# Mutations of a nanobody against a (2Fe-2S)-binding protein

The starting design was a 125-residue nanobody that sat against a site formed mostly by loops on its target, a (2Fe-2S)-binding protein. All structures and binding effects described here were computed, and only experiments could confirm them. Numbering is sequential along each chain and follows no antibody scheme.

Target sequence: MPHPVAKRSAVPPGTTLRVEVDGVEVLLCNVDGEIYAVEDLCTHDGGPLDQGELQGCRIMCPRHGALFDVTSGRALTLPAVVPLPTYEVRIEGDDIFVEV

Starting design: QVQLVESGGGSVQAGGSLRLSCAASGQTSSINYMGWFRQAPGKEREGVAALRVGSGTTYYADSVKGRFTVSLDNAKNTVYLQMNSLKPEDTALYYCAALVIIYLGYDELENAQYWGQGTQVTVSA

Predicted complex (target, then binder):
Amino acid sequence: MPHPVAKRSAVPPGTTLRVEVDGVEVLLCNVDGEIYAVEDLCTHDGGPLDQGELQGCRIMCPRHGALFDVTSGRALTLPAVVPLPTYEVRIEGDDIFVEV
Amino acid sequence: QVQLVESGGGSVQAGGSLRLSCAASGQTSSINYMGWFRQAPGKEREGVAALRVGSGTTYYADSVKGRFTVSLDNAKNTVYLQMNSLKPEDTALYYCAALVIIYLGYDELENAQYWGQGTQVTVSA
Repeated sequence: MPHPVAKRSAVPPGTTLRVEVDGVEVLLCNVDGEIYAVEDLCTHDGGPLDQGELQGCRIMCPRHGALFDVTSGRALTLPAVVPLPTYEVRIEGDDIFVEV
Repeated sequence: QVQLVESGGGSVQAGGSLRLSCAASGQTSSINYMGWFRQAPGKEREGVAALRVGSGTTYYADSVKGRFTVSLDNAKNTVYLQMNSLKPEDTALYYCAALVIIYLGYDELENAQYWGQGTQVTVSA
């Protein structure tokens, strides 16, 4: 059983939280009460996404403005075309678990 | 302002090839990136290939690497997508995109993303 990576209450709707899971930087994203997990790494230039803005299901890379859909990882705008890795999320009570 | 017009879409059997073209007009000297996205019915839009203007650096989604090639003819302001070894899962509306980036300072930028209307690619088994 993996350890919980964060409390659900620490990631209110519309917010993100960066966590490290087994050596991987993961961005937790709360989209209207649903928690999604993507790698905290813009696939265009390798910059972190955790300083970017979450707008609905989209996270914007702060370096060049690429948008990604956090529910699927898909790159939605230039300059990115490669999707983000996504990770399975499981919620038990207020505990968030992520499988890397 | 930039306008983009795609062409070259059509129907082809699996294993076939198509070449898409996207002609840019307007303030084309300001374009920093050009590329291609696609959207299949009932699915989200996804990136396919991108090219950085100037350096010529190319980027590809894993699903198309080795099969698709993006290129740019600077003289004609036209980006191409050569699609080889097509599969039914490549069926989608293909959009050309262009990105203009204006750097305002050390940590600020403005950008504008321009899109064509799309050209349909249909790959039958």

The binder gathered F37, A97, L99, Q113 and W115 around the target loop running from L76 to P79. Binder Y33 and Y59 lay against target H44, and binder I101 against target H64. Binder A50 met target V81, while framework residue E44 formed a salt bridge with target R74.

(1) Following Y59A+N111F, the target was predicted to be bound better than by the starting design. In CDR3, N111 had only grazed target H64 and G65, whereas the phenylalanine ring lay against M60, R63, H64 and G65. In CDR2, alanine gave up the tyrosine's contact with target H44 and just reached V81. The broader packing at binder position 111 was a plausible source of the gain, although neither mutation was tested alone. This variant became the parent sequence.

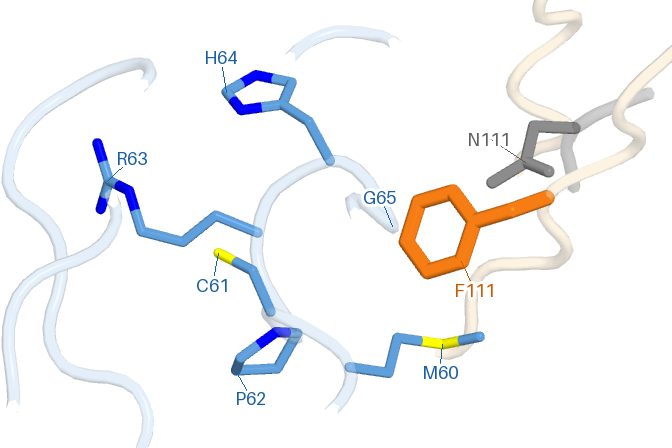
Binder N111F near target M60, R63, H64 and G65, with the old side chain in gray, the new one in orange and target residues in blue. Here and below, any dashes link polar atoms that lie close in one sampled model; the text goes by what most predictions agree on, which may be fewer bonds.

(2) L99K was a predicted improvement. The CDR3 leucine had made nonpolar contact with target L78 and P79. Lysine still rested against L78 and added hydrogen bonds to the target backbone at G65 and L78. Its hydrocarbon stem probably stood in for leucine while its amine reached backbone carbonyls. Binder Y33 also gained contact with target L78, though target T77 lost its hydrogen bond with binder Q113 and its contact with binder W115. The mutation was carried forward.

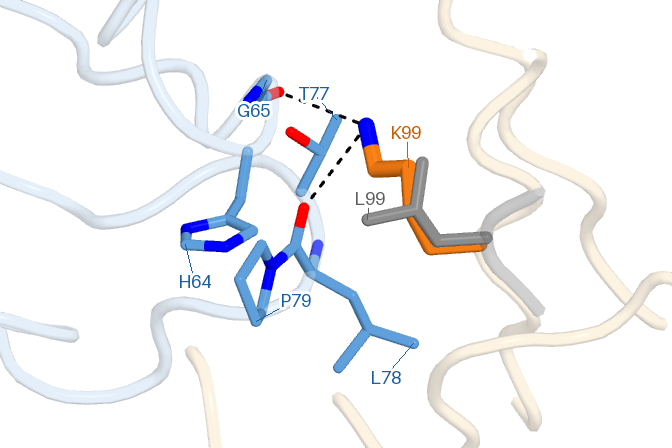
Binder L99K with target G65, L78 and P79.

(3) Y33D+M34W had a large and unfavorable predicted effect on binding. In CDR1, Y33 had hydrogen-bonded to target H44 and covered H44, L78 and P79, of which aspartate retained only P79. Binder residue 34 skimmed target L78 as either methionine or tryptophan, and binder F111 lost contact with target R63. Exchanging a ring for a short, charged group beside nonpolar residues was probably costly, and tryptophan may also have crowded the nanobody core. The parent sequence was retained.

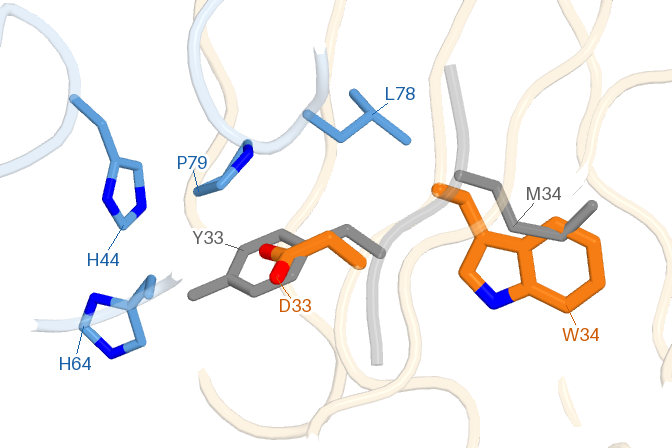
Binder Y33D+M34W with target H44, H64, L78 and P79.

(4) In CDR1 and CDR3, Y33F+Q113N was predicted to strengthen binding. F33 lost the hydrogen bond to target H44 but stayed against H44, L78 and P79 and also reached H64. The shorter N113 remained on target T77 while giving up a hydrogen bond to the L78 backbone. Target R74 gained a salt bridge with binder E44 and a hydrogen bond with the backbone of binder R45. The lost hydrogen bonds thus appeared dispensable, and both mutations entered the parent sequence with their separate contributions unresolved.

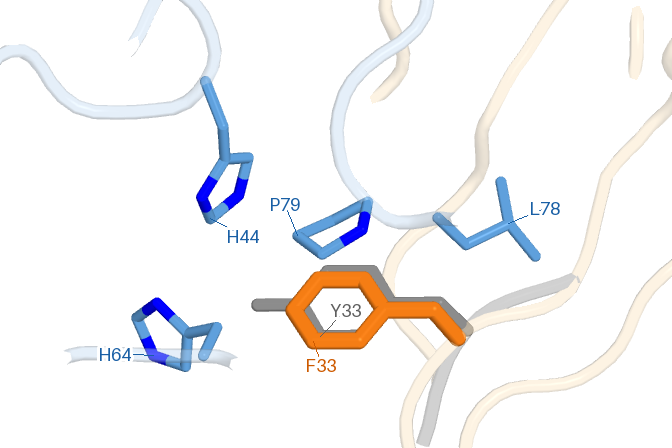
Binder Y33F with target H44, H64, L78 and P79.

(5) After F33V+F111V+N113L, the target was expected to be bound far worse than by the parent sequence. The variant could not be placed reliably, so its contacts were unknown. Small, branched valines had replaced the rings covering target H44, M60, H64 and their neighbors, and leucine had replaced the amide beside target T77. Lost aromatic surface was a reasonable explanation, and the variant was discarded.

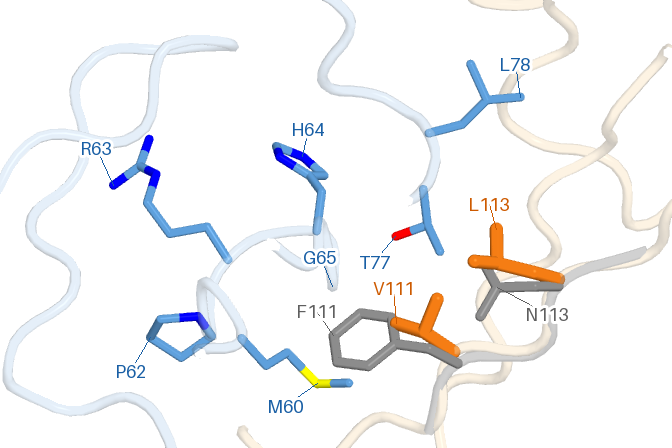
Binder F111V+N113L laid onto the earlier design's pose, near target M60, H64, G65 and T77.

(6) Y106S was likely a wash in predicted binding. Neither the large tyrosine nor the small serine at this CDR3 position kept any consistent contact with the target, which probably explained why removing this ring mattered so little. The parent sequence kept Y106.

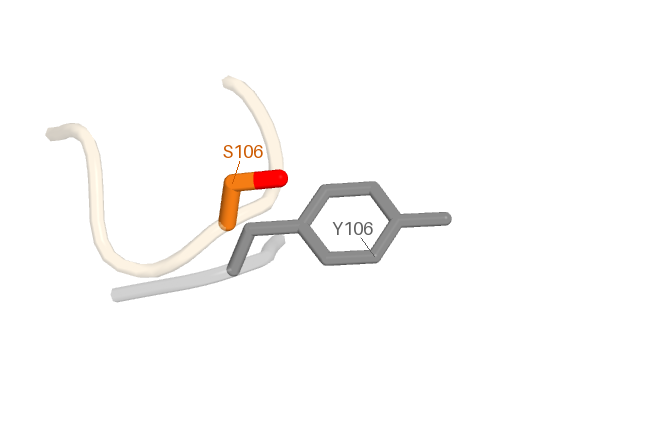
Binder Y106S, with no target residue near enough to be drawn.

(7) For F111L+N113H, the computed effect on binding was a probable impairment. Leucine held on to target M60 but lacked the phenylalanine's contacts with R63, H64 and G65. Histidine kept target T77, added contact with L78 and hydrogen-bonded to its backbone. Those additions apparently did not offset the reduced coverage at binder position 111, although histidine may have carried a cost of its own. Neither mutation was kept.

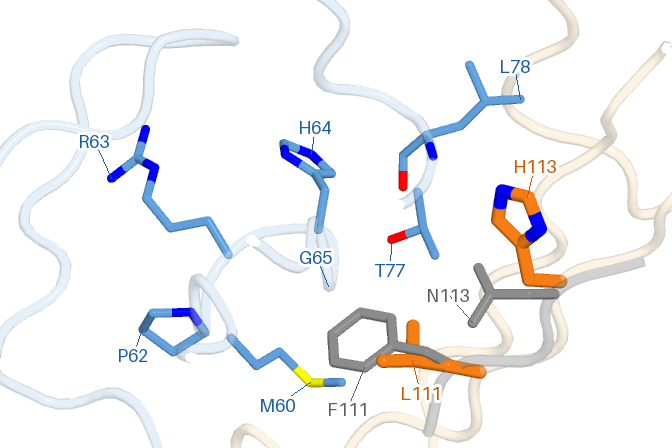
Binder F111L+N113H with target M60, R63, H64, G65, T77 and L78.

(8) Across CDR1 and CDR3, F33M+A97S+F111I was predicted to weaken binding greatly. No dependable bound arrangement emerged. The rings at binder positions 33 and 111 had given way to nonaromatic side chains, and a polar hydroxyl had been added where A97 met target L78. Any of these could have spoiled the fit, and the parent sequence stood.

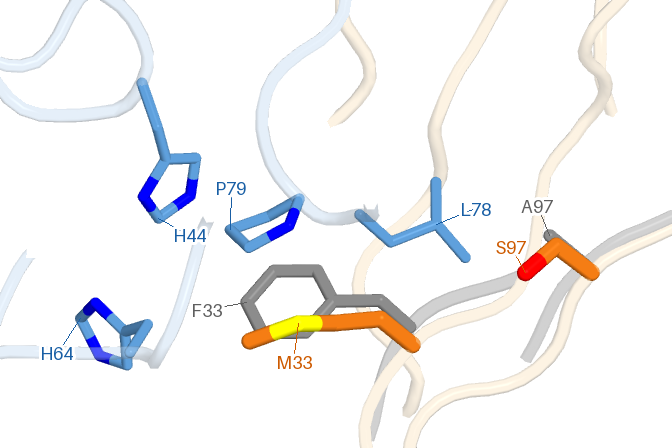
Binder F33M+A97S with target H44, H64, L78 and P79.

(9) Following E110S, the target was predicted to be bound about as well as by the parent sequence. Although next to F111 in CDR3, neither glutamate nor serine engaged the target in a lasting way. The negative charge there seemed to contribute little, and the mutation was not adopted.

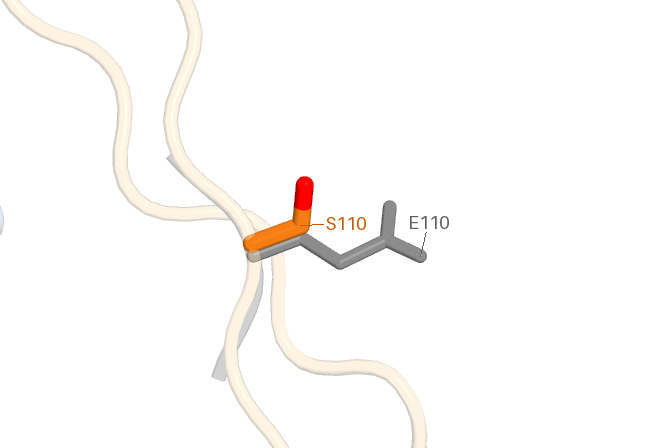
Binder E110S, with no target residue within drawing range.

(10) F111Y+N113H was a predicted setback. Tyrosine kept contact with target M60, H64 and G65 and hydrogen-bonded to the P62 backbone, but no longer lay against R63. H113 again met target T77 and L78 and bonded to the L78 backbone, while binder K99 gained a hydrogen bond to target T77. The added bonds may not have repaid the cost of removing polar groups from water, but the contacts gave no clear explanation. The parent sequence was unchanged.

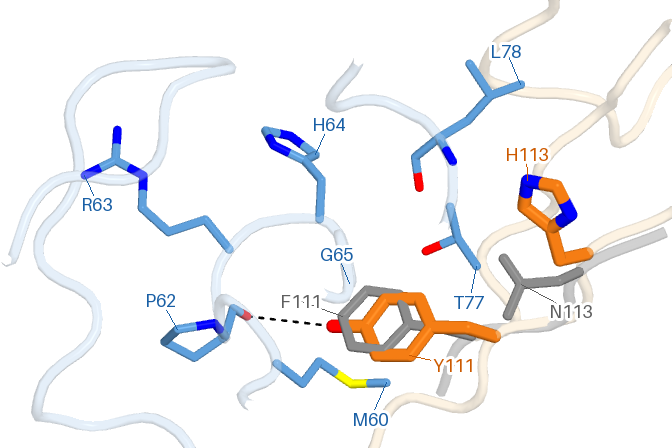
Binder F111Y+N113H with target M60, P62, R63, H64, T77 and L78.

(11) For G35T+R52I, the modelled effect on binding was a severe impairment. In the parent sequence, G35 had lain just within reach of target L78, and binder R52 had brushed target H64. The variant had no trustworthy placement. A branched side chain in place of glycine may have taken space needed by target L78, though the isoleucine could not be excluded as a cause. Both mutations were dropped.

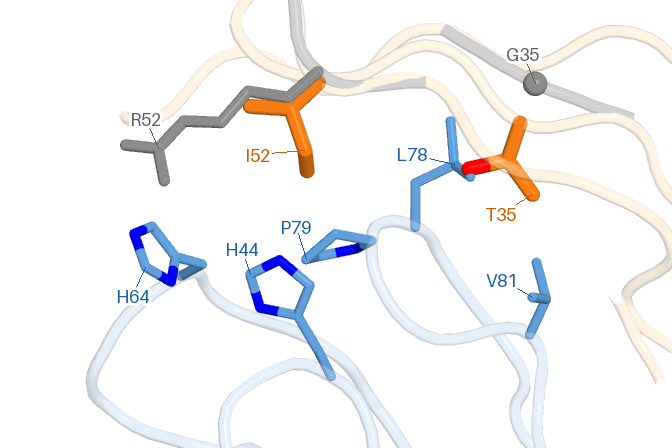
Binder G35T+R52I laid onto the earlier design's pose, near target H44, H64, L78 and P79.

(12) The CDR1 mutation F33T was predicted to weaken binding. Threonine preserved contact with target L78 and P79 but lost H44 and H64. As a single mutation, it pointed directly to the value of phenylalanine here, probably because the ring spanned both the nonpolar loop and the histidines. F33 was retained.

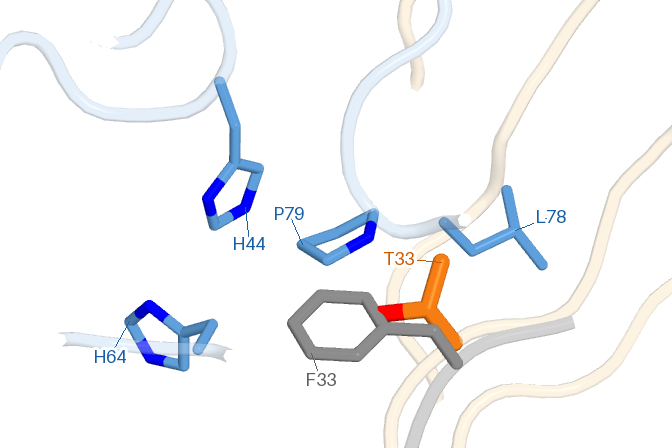
Binder F33T with target H44, H64, L78 and P79.

(13) With A59T+L109A, the target was expected to be bound about as well as by the parent sequence. In CDR2, threonine added a glancing contact with target P79 to the one alanine had made with V81. In CDR3, shortening L109 removed faint contacts with target P62 and R63. Both positions appeared peripheral, and neither mutation was carried forward.

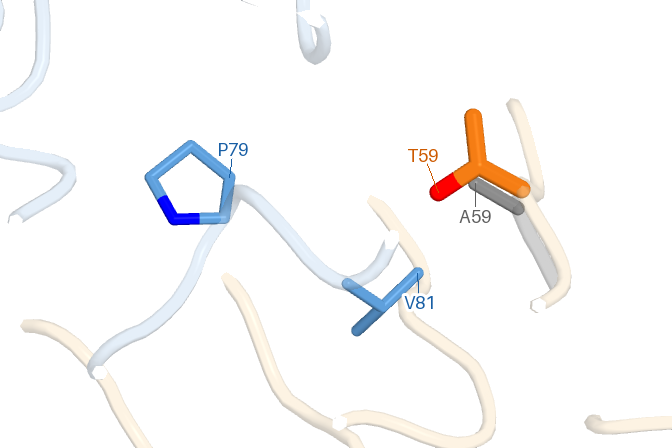
Binder A59T with target P79 and V81.

(14) K99L+F111Y was predicted to be a major setback. Leucine stayed against target L78 but could not reproduce the lysine's hydrogen bonds to the G65 and L78 backbone. Tyrosine covered target M60, H64 and G65, lost R63 and this time formed no bond to P62. The result agreed with round 2 on the value of the lysine, although the tyrosine may have added to the loss. The parent sequence was retained.

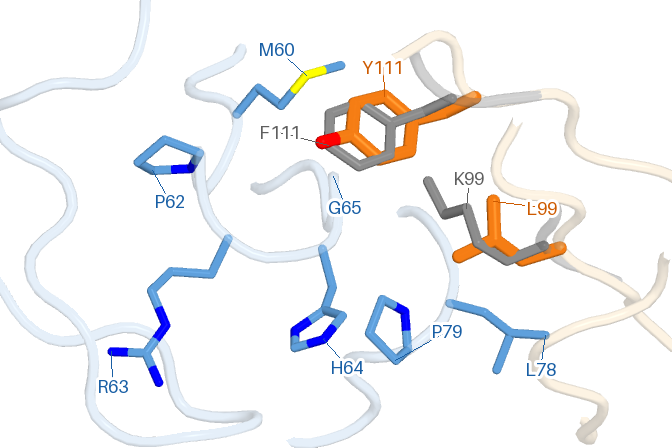
Binder K99L+F111Y with target M60, R63, H64, G65 and L78.

(15) I101L+N113Y produced a large computed impairment of binding. Leucine lost the contact that I101 had made with target H64. The bulky tyrosine extended beyond target T77 to G65 and L67 and hydrogen-bonded to the G65 backbone. Meanwhile binder K99 lost its bonds to target G65 and L78, instead bonding to the H64 backbone and lying against H64 and P79. The tyrosine may therefore have displaced the lysine from a more favorable site. Neither mutation was kept.

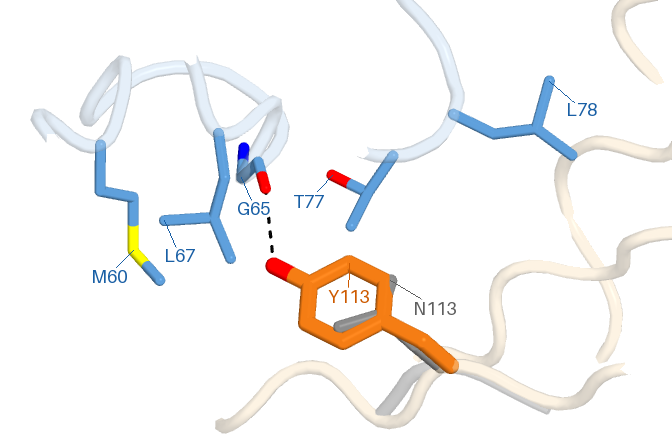
Binder N113Y with target M60, G65, L67, T77 and L78.

(16) In CDR2 and CDR3, R52Q+G56D+A112E was predicted to strengthen binding. Glutamine lost the arginine's marginal contact with target H64, and binder positions 56 and 112 had no persistent target contact before or after. Direct contacts therefore did not explain the gain. Each mutation made the binder more negative, which might have suited a site containing target R63 and R74, but this remained conjecture. All three entered the parent sequence.

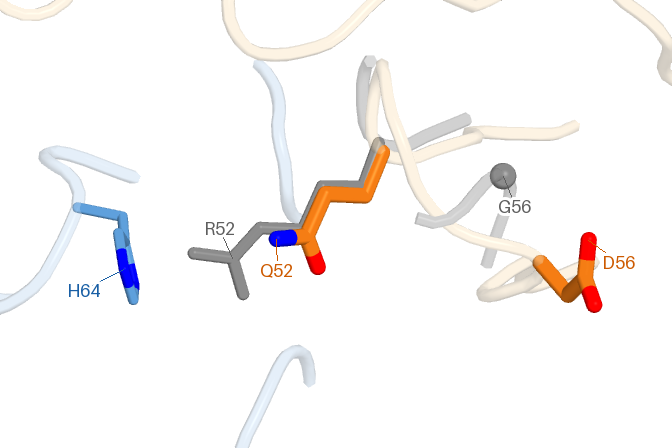
Binder R52Q+G56D with target H64.

(17) Following F33Y+K99L, the target was predicted to be bound worse than by the parent sequence. Both mutations restored starting residues. Tyrosine regained its hydrogen bond to target H44 and stayed against H44 and P79, but lost H64 and L78. Leucine still met target L78 without the backbone bonds to G65 and L78. The recovered bond apparently did not compensate for these losses, and the reversions were rejected.

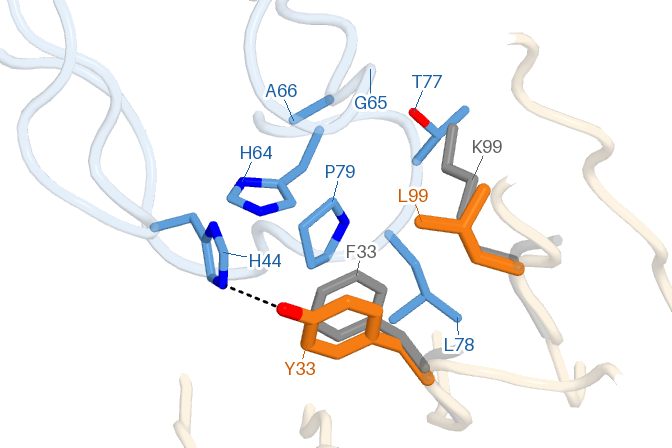
Binder F33Y+K99L with target H44, H64, G65, L78 and P79.

(18) F33R+L109P was likely a serious setback for predicted binding. Arginine kept target L78 and P79 but, like threonine earlier, lost H44 and H64. Proline removed the light contacts of L109 with target P62 and R63, and binder K99 gained contact with target P79. A flexible, charged side chain was probably a poor substitute for the ring. Since those light contacts had seemed expendable in round 13, any cost of proline more likely came from constraining CDR3. The parent sequence stood.

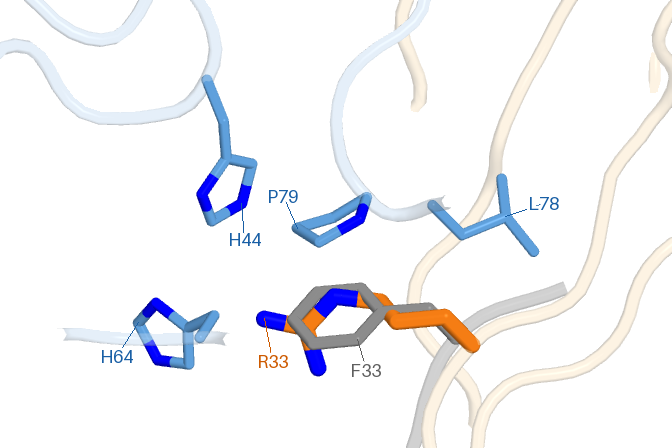
Binder F33R with target H44, H64, L78 and P79.

(19) For G35K+K99H, the expected effect on binding was a severe impairment. The complex could not be modelled with any certainty. Lysine put a long, charged side chain where glycine had adjoined target L78, and histidine probably lacked the reach of K99 toward the target backbone at G65 and L78. Crowding at binder position 35 would also fit round 11, although neither round isolated it. The variant was discarded.

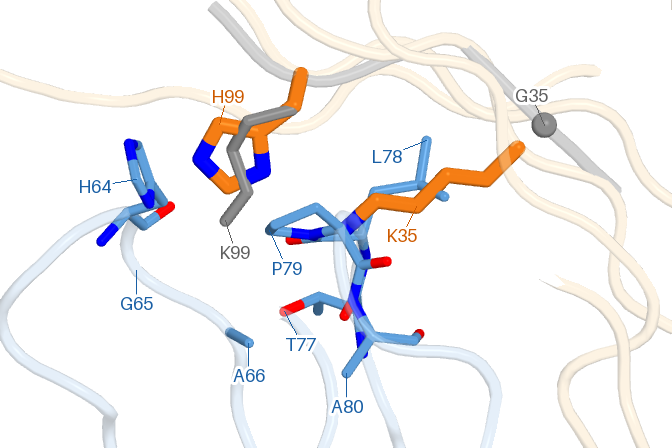
Binder G35K+K99H laid onto the earlier design's pose, near target G65, T77, L78 and P79.

The best design came from round 16 and carried Y33F+R52Q+G56D+Y59A+L99K+N111F+A112E+Q113N. It was predicted to bind far better than the starting design, and its interface was modelled with confidence.

Final design: QVQLVESGGGSVQAGGSLRLSCAASGQTSSINFMGWFRQAPGKEREGVAALQVGSDTTAYADSVKGRFTVSLDNAKNTVYLQMNSLKPEDTALYYCAAKVIIYLGYDELEFENYWGQGTQVTVSA

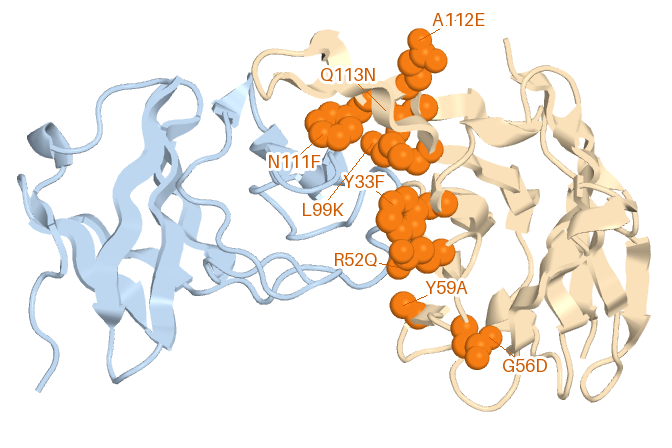
The whole final complex, with the target in pale blue, the binder in pale orange and the side chains that differ from the start as orange spheres.

The predictions favored a binder that surrounded target L78 while covering the neighboring H44 and H64. Three binder positions appeared to carry this interface. Phenylalanine at 33 linked those histidines to target L78 and P79, phenylalanine at 111 covered target M60, H64 and G65, and lysine at 99 combined nonpolar contact with hydrogen bonds to the target backbone at G65 and L78. Nonpolar binder residues F37, A50, A97 and I101 supported them, along with a compact N113 against target T77 and framework E44 against target R74. Binder positions 59, 106 and 110 tolerated small side chains, and a more negative periphery was favored for reasons that remained uncertain.

The predictions disfavored nonaromatic residues at binder position 33, aliphatic residues or tyrosine at 111, and loss of K99. Variants with a side chain added at G35, a ring at 113 or proline at 109 also fared poorly, though most of this evidence came from combined mutations. Extra hydrogen bonds did not reliably improve predicted binding, and the favored arrangement kept both phenylalanines in place with the lysine reaching the target backbone.